# A minibinder against a PaaI family thioesterase

The surface covered on this PaaI family thioesterase from Acidocella sp. comprised an exposed strand edge and the loops and helices beside it. A 67-residue minibinder paired its second strand with that edge and laid its second helix alongside.

Target sequence: MNEADFAALRGAILALPYVRMLGFDITREDGDLRGQLPFAERLIGNPLVPALHGGVVAALLHFTAAAQVMREARMARLPRVFTCTIEYLASPDLRDSYASASIVTRTRRFANVRVSAWQPHSGKTIAAATMQFLTGQMD

Starting binder: MTAKEKMEKAVDAFKEEFPDPDGIDIEVEDFGDDAVRLTTRFNGEEDEEDIDEFQELLLKLLLYLIQ

A model of the two together, with the target as the first chain:
Amino acid sequence: MNEADFAALRGAILALPYVRMLGFDITREDGDLRGQLPFAERLIGNPLVPALHGGVVAALLHFTAAAQVMREARMARLPRVFTCTIEYLASPDLRDSYASASIVTRTRRFANVRVSAWQPHSGKTIAAATMQFLTGQMD
Amino acid sequence: MTAKEKMEKAVDAFKEEFPDPDGIDIEVEDFGDDAVRLTTRFNGEEDEEDIDEFQELLLKLLLYLIQ
Repeated sequence: MNEADFAALRGAILALPYVRMLGFDITREDGDLRGQLPFAERLIGNPLVPALHGGVVAALLHFTAAAQVMREARMARLPRVFTCTIEYLASPDLRDSYASASIVTRTRRFANVRVSAWQPHSGKTIAAATMQFLTGQMD
Repeated sequence: MTAKEKMEKAVDAFKEEFPDPDGIDIEVEDFGDDAVRLTTRFNGEEDEEDIDEFQELLLKLLLYLIQ
């Protein structure tokens, strides 16, 4: 993926106000895409529990997976999801989080994606998901 | 309160505010050790309008889980 194509992909995702509100970003690491969710206090779910909100973890997984589909299917716009199964595996500490995704299988119309999120400071995998996106036209 | 019970409570609150029995299917499961699985599935007609409505409902659900 060249610089112009990456910039366009990133720009399409960051065009969403929700994505900017989260502070989510996409980078290239080792020739692949990586989602980033820097910690900010607005990402805390319950102020009595020192953990990130489950919804922001789901968003990290979702947009990282969507970015991977956009790259692999050469899509200019965010793909639509029709199935999302998230496993919340460990409590997310108040720290930076990252995610990476891989395409499990792809047809002309669909992509099945596996995505996982982790926090480097503890080595924890905090959540993982399997998602199915539309990549082609519905009949 | 368990992780499953917290998730179920959030899902129930979401369904009460945004009723859509035909377009979205939400399942909550535990699998031990406070791990929770949340499945959200499009359950409407396979056309552009229904799929676009599902995207909006999914974003609203994510906002509910932020609370």

All structures and binding effects described here were predicted by computer, not measured at the bench. Each round edited the template, meaning the best binder so far.

## The paired strand and its neighbouring helix

Round 1 combined R41I, D52M and L62A. Binder Arg41 had grazed target Phe82 and Thr83, Asp52 had formed a salt bridge with target Arg80, and Leu62 had rested on target Ala58. According to the model, the edits likely diminished binding greatly. No reliable complex emerged, perhaps because a charge pair and a nonpolar contact vanished together.

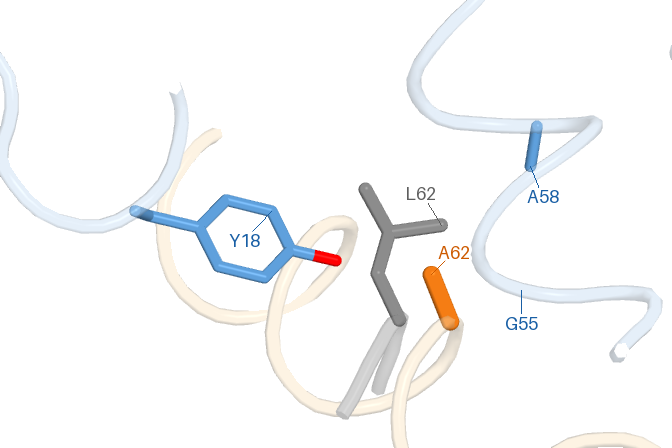
L62A near target Tyr18, Gly55 and Ala58, with the old side chain gray, the new one orange and target residues blue. Dashes in these pictures mark polar contacts in a single prediction; the text goes by what most predictions agree on, which may be fewer bonds.

Round 2 introduced V36M, D52W and I66T. Binder Val36 had shared a backbone hydrogen bond with target Tyr88, Asp52 had paired with target Arg80, and Ile66 had brushed target His53. This binder fell far short of the template in prediction. Its placement was uncertain, and losing Asp52's charge was again a possible cause.

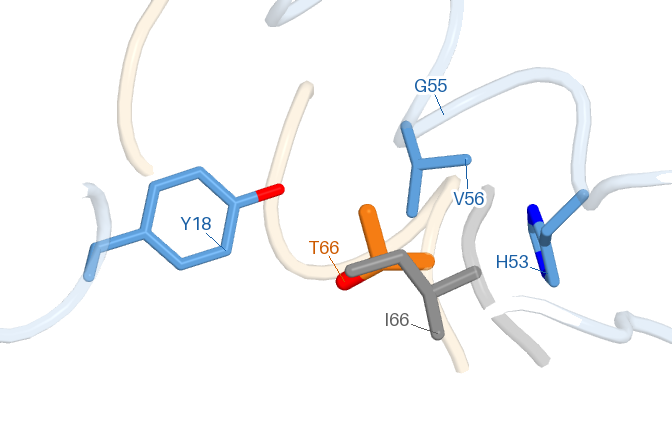
I66T near target Tyr18, His53 and Gly55.

Round 3 tried L38I, E48Y and F54I. Binder Leu38 had bonded to the backbone of target Ile86, Glu48 had paired with target Arg80, and Phe54 had covered target Val81 and Phe82. Predicted binding was severely impaired. No dependable arrangement remained; isoleucine may have filled the aromatic ring's space poorly.

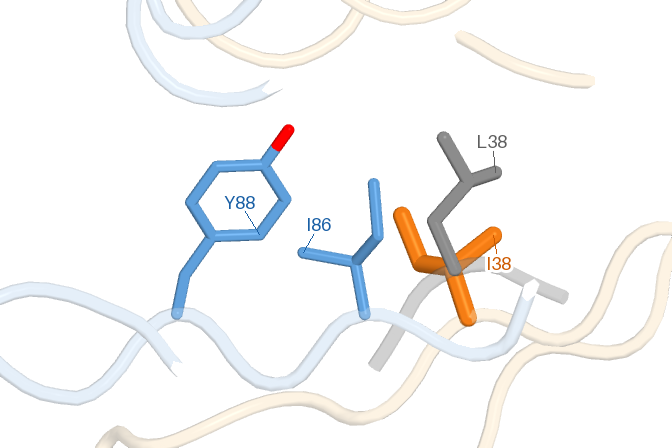
L38I beside target Ile86 and Tyr88.

Round 4 made E48F, I51L and L63M. Binder Glu48 and Ile51 had met target Arg80, Ile51 also reaching target Leu134 and Met138, while Leu63 had touched target Tyr18. Engineered into the template, the edits roughly preserved computed binding and were not kept. Phe48 lay against target Phe82, Phe110 and Leu134, Leu51 exchanged target Met138 for Phe82, and Met63's backbone bonded to target His53. Nonpolar packing plausibly offset the lost salt bridge.

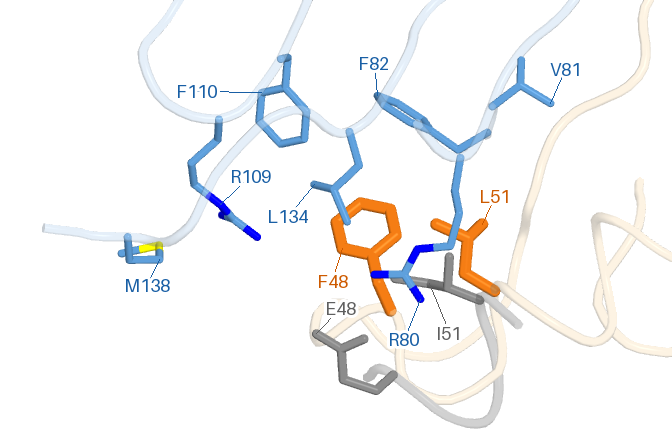
I51L and E48F among target Arg80, Phe82, Phe110 and Leu134.

Round 5 brought V36L, T39L and I66R. Binder Val36 and Thr39 had hydrogen-bonded to target Tyr88 and Thr85, respectively, and Ile66 had skimmed target His53. With these edits, the modelled binder appeared to bind far less tightly. It found no convincing position, possibly because leucine lacks threonine's hydroxyl and favors strands less than either original residue.

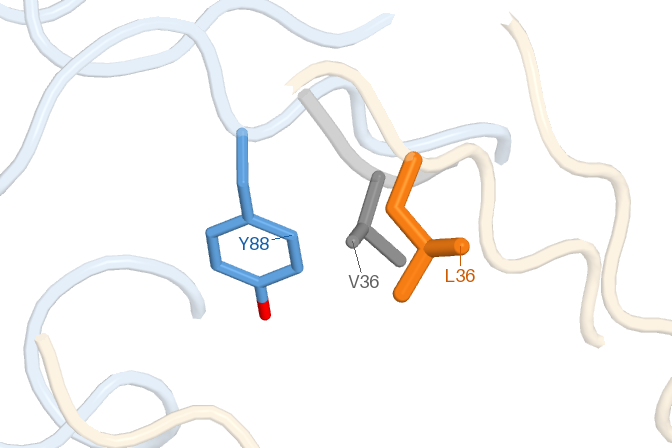
V36L beside target Tyr88.

Round 6 applied V36K, L38T and T40Q, where the binder's backbone had paired with target Tyr88, Ile86 and Cys84. The model indicated that binding likely dropped sharply. The complex was unresolved. Although all three replacements could make backbone bonds, their polar side chains may have supported the strand poorly.

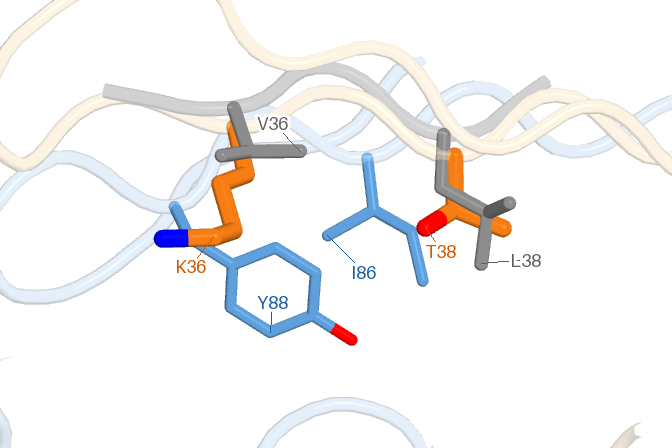
L38T and V36K beside target Ile86 and Tyr88.

Round 7 joined R37L, Q55L and L58Q. Binder Arg37 had formed a salt bridge with target Glu87, Gln55 had bonded to target Val81's backbone, and Leu58 had grazed target His62 and Val81. The resulting binder was predicted to underperform the template badly. No trustworthy placement emerged, perhaps because leucine could replace neither polar interaction.

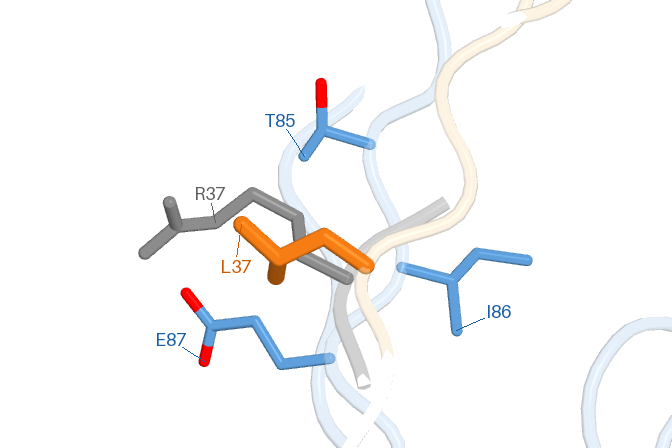
R37L beside target Thr85, Ile86 and Glu87.

Round 8 tested E48Y, Q55L and L63W. Binder Glu48 had engaged target Arg80, Gln55 target Arg80 and Val81, and Leu63 target Tyr18. In computed binding, this variant was heavily impaired. Its contacts could not be assigned, though losing the amide at position 55 was again a plausible contributor.

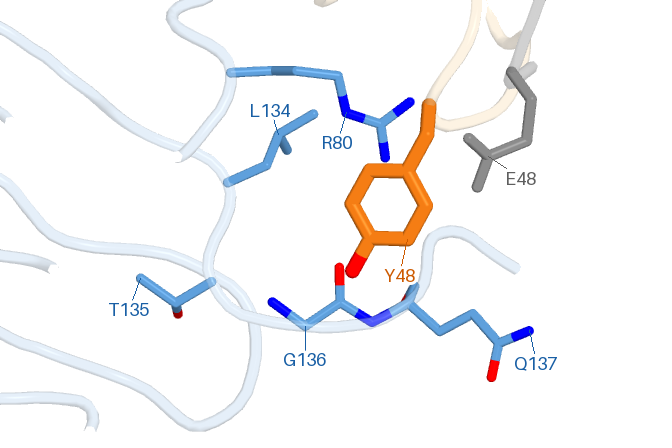
E48Y, overlaid on the template's pose, near target Arg80 and Leu134.

## The loops and the flanks of the interface

Round 9 comprised F31N, E46L and Q67T. Binder Phe31 had covered target Glu87 and Leu89, Glu46 had touched target Met138, and Gln67 had brushed target His53. Built into the template, the edits loosened predicted binding. The binder's position was unclear; small, polar asparagine may have been a poor substitute for the ring.

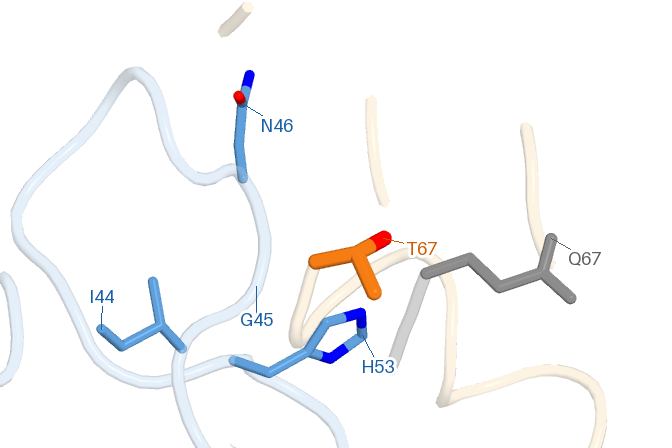
Q67T, overlaid on the template's pose, near target Asn46 and His53.

Round 10 introduced A35K, E46M and E48D. Binder Ala35 had scarcely reached target Tyr88, Glu46 had rested on target Met138, and Glu48 had paired with target Arg80. With these edits, the binder appeared in the model to bind far more tightly, and it became the template. Lys35 packed against target Leu89, Met46 against target Leu134 and Val36 against target Tyr88, while Asp48 kept the salt bridge. Extra nonpolar contact around an intact charge pair probably helped, although no edit was tested alone.

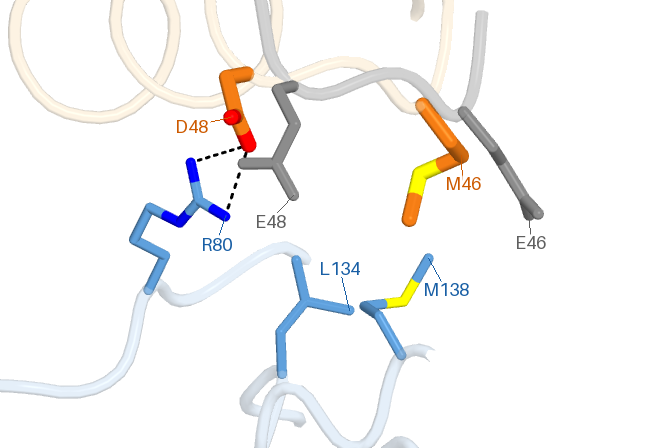
E46M and E48D near target Arg80, Leu134 and Met138.

Round 11 made F31I, F42L and D47T. Binder Phe31 had covered target Glu87 and Leu89, Phe42 had bonded to and packed against target Phe82, and Asp47 had lacked a steady partner. By the model's account, the edits likely diminished binding. Leu42 retained its contacts and Thr47 stayed unengaged, but Ile31 missed target Leu89, a loss that may have outweighed gains elsewhere.

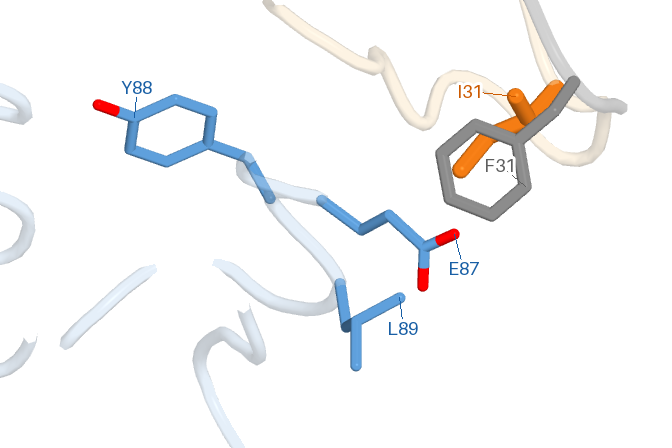
F31I beside target Glu87, Tyr88 and Leu89.

Round 12 combined Q55N, L63K and L65T. Binder Gln55 had contacted target Arg80 and Val81. In this template, the backbones of Leu63 and Leu65 had bonded to target His53, with Leu65 also covering target Gly54 and Gly55. The edited binder outperformed the template in prediction and replaced it. Asn55 kept the hydrogen bond to target Val81 and added packing there, Lys63 lay against target Tyr18, and Thr65 made only glancing contacts. Binder Leu58 and Leu62 gained target Val81 and Ala58 as Leu59 left target Tyr18, suggesting a better-seated helix.

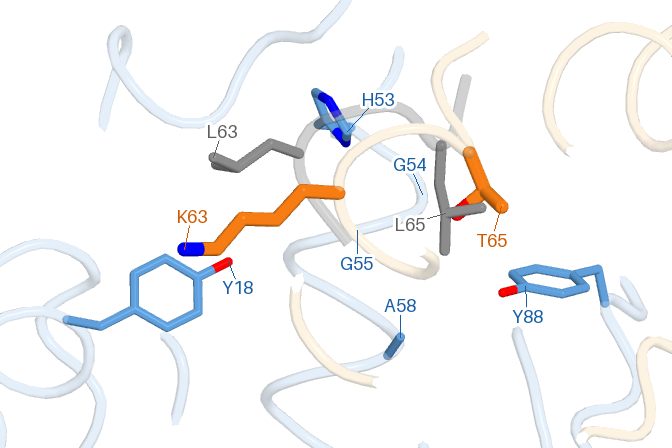
L65T and L63K near target Tyr18, His53 and Gly55.

## Side chains along the strand and helix faces

Round 13 tried R37Y, F54I and Q67L. Binder Arg37 had paired with target Glu87, Phe54 had covered target Val81 and Phe82, and Gln67 had skimmed target His53. Expected binding was greatly impaired. No credible complex formed, possibly reflecting the combined loss of a salt bridge and aromatic packing.

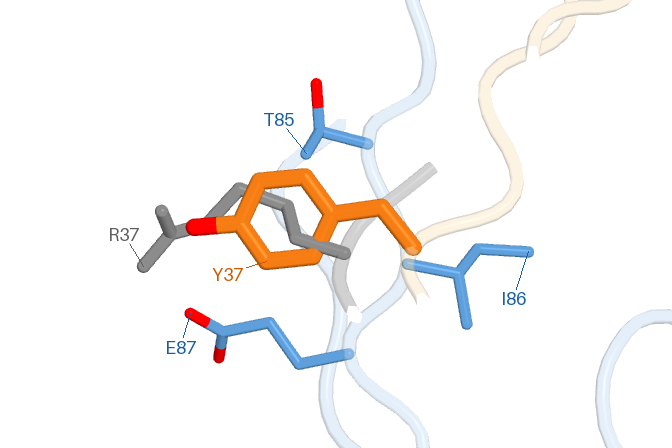
R37Y beside target Thr85, Ile86 and Glu87.

Round 14 applied R41H, I51E and N55E. Binder Arg41 had grazed target Phe82 and Thr83, Ile51 had met target Arg80 and Leu134, and Asn55 had bonded to target Val81. Placed in the template, the edits loosened modelled binding substantially. His41 remained peripheral, Glu55 bonded to target His62 instead, and Glu51 gained a salt bridge to target Arg80 while binder Asp52 lost its own. The new acids may have shifted the helix.

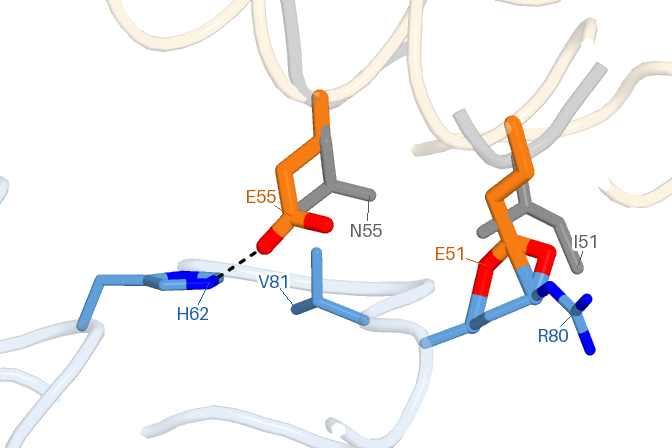
I51E and N55E near target His62, Arg80 and Val81, with the old binder overlaid on the new pose.

Round 15 brought T39S, T40L and R41V. Binder Thr39 and Thr40 had hydrogen-bonded to target Thr85 and Cys84, and Arg41 had brushed target Phe82 and Thr83. With these edits, the binder appeared in the computation to hold much less tightly. All those contacts persisted and binder Met46 gained target Phe82, so the contacts did not explain the decline.

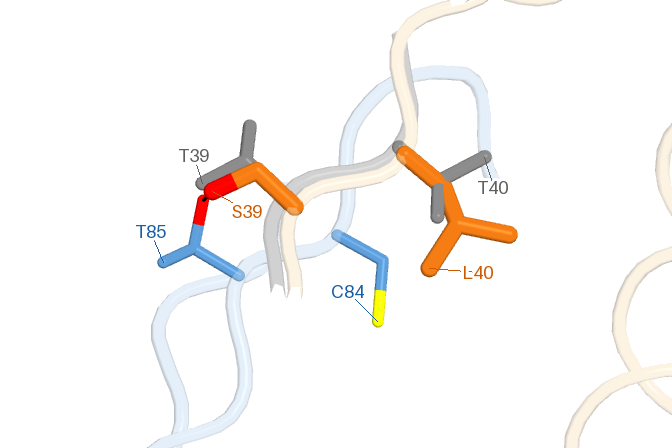
T40L and T39S beside target Cys84 and Thr85.

Round 16 tested L58R, L62D and K63N. Binder Leu58 had rested on target Val81 and Cys84, Leu62 on target Ala58 and Ile86, and Lys63 on target Tyr18. The model suggested essentially no effect on binding, and the template stayed. Arg58 kept leucine's partners, presumably through its hydrocarbon stem. Asp62 touched target Gly55 and Asn63's backbone bonded to target His53, perhaps compensating for lost packing.

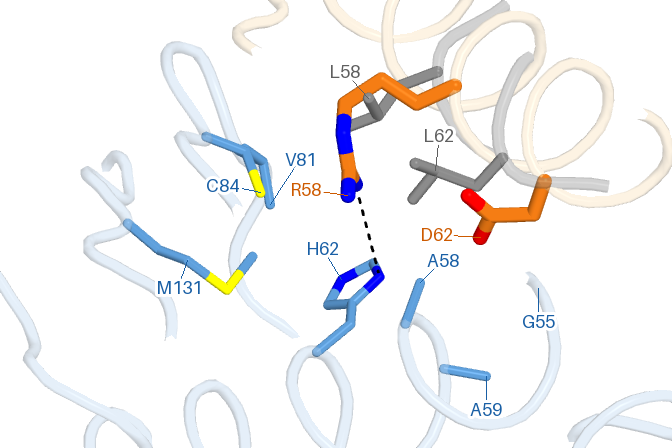
L58R and L62D among target Gly55, Ala58, Val81 and Cys84.

Round 18 must be read against the same template as round 17, and so the order of the two is kept here. Round 17 made T40D, F42V and Q67I. Binder Thr40 and Phe42 had paired with the backbone of target Cys84 and Phe82, and Gln67 had grazed target His53. This binder trailed the template widely in prediction. It could not be placed reliably; aspartate, a poor strand former, may have disturbed the pairing.

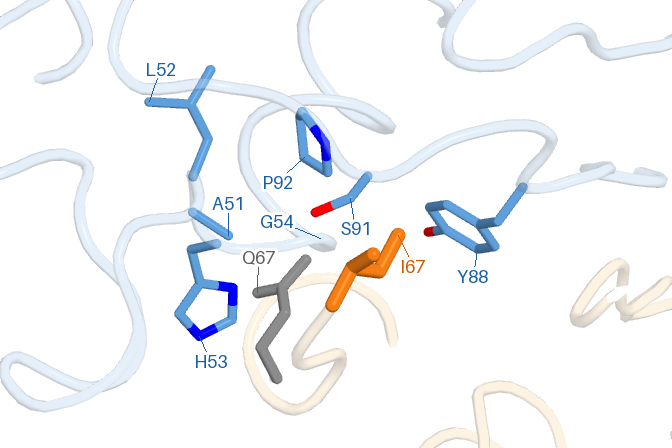
Q67I near target His53, Tyr88 and Pro92.

Round 18 joined R37I, L58I and K63R. Binder Arg37 had engaged target Thr85 and Glu87, Leu58 target Val81 and Cys84, and Lys63 target Tyr18. The variant's predicted binding was strongly impaired. Arg63 added a backbone bond to target His53, but Ile37 hardly reached the target and Ile58 left target Cys84. Binder Phe31 and Val36 also lost packing. The missing salt bridge probably contributed.

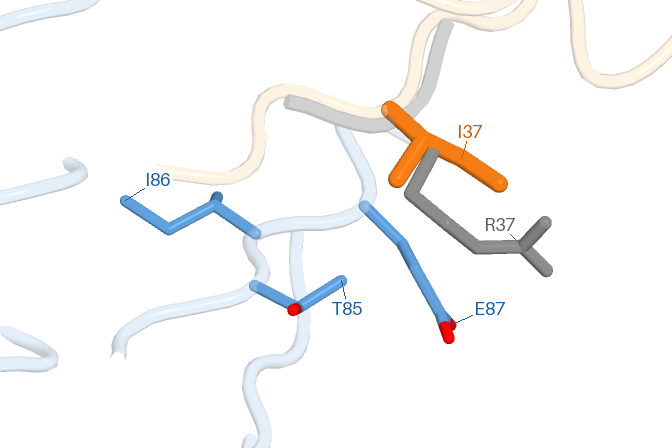
R37I beside target Thr85, Ile86 and Glu87.

## The interface as a whole

The best design came from round 12 and carried A35K, E46M, E48D, Q55N, L63K and L65T. It was predicted to bind far better than the start, with a confidently modelled interface.

Final binder: MTAKEKMEKAVDAFKEEFPDPDGIDIEVEDFGDDKVRLTTRFNGEMDDEDIDEFNELLLKLLKYTIQ

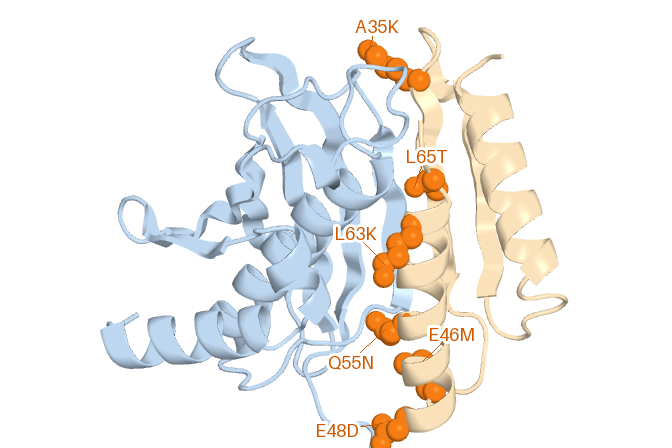
The final complex, with the target pale blue, the binder pale orange and side chains differing from the start as orange spheres.

The predictions favored a binder strand whose Val36, Leu38, Thr40 and Phe42 paired with the backbone of target Tyr88, Ile86, Cys84 and Phe82. Around it, they favored arginine at 37 opposite target Glu87, phenylalanines at 31 and 54, and long side chains at 35 and 46. On the helix, they favored acids at 48 and 52 facing target Arg80, a nonpolar residue at 51, and an amide at 55 for target Val81's backbone. Phenylalanine at 48, and polar residues at 58, 62 and 63, were tolerated in certain combinations.

The predictions argued against removing binder Arg37, Asp52, the amide at 55 or the interface phenylalanines, and against rewriting the middle of the paired strand. Because the edits came in threes, each of these preferences remained an inference.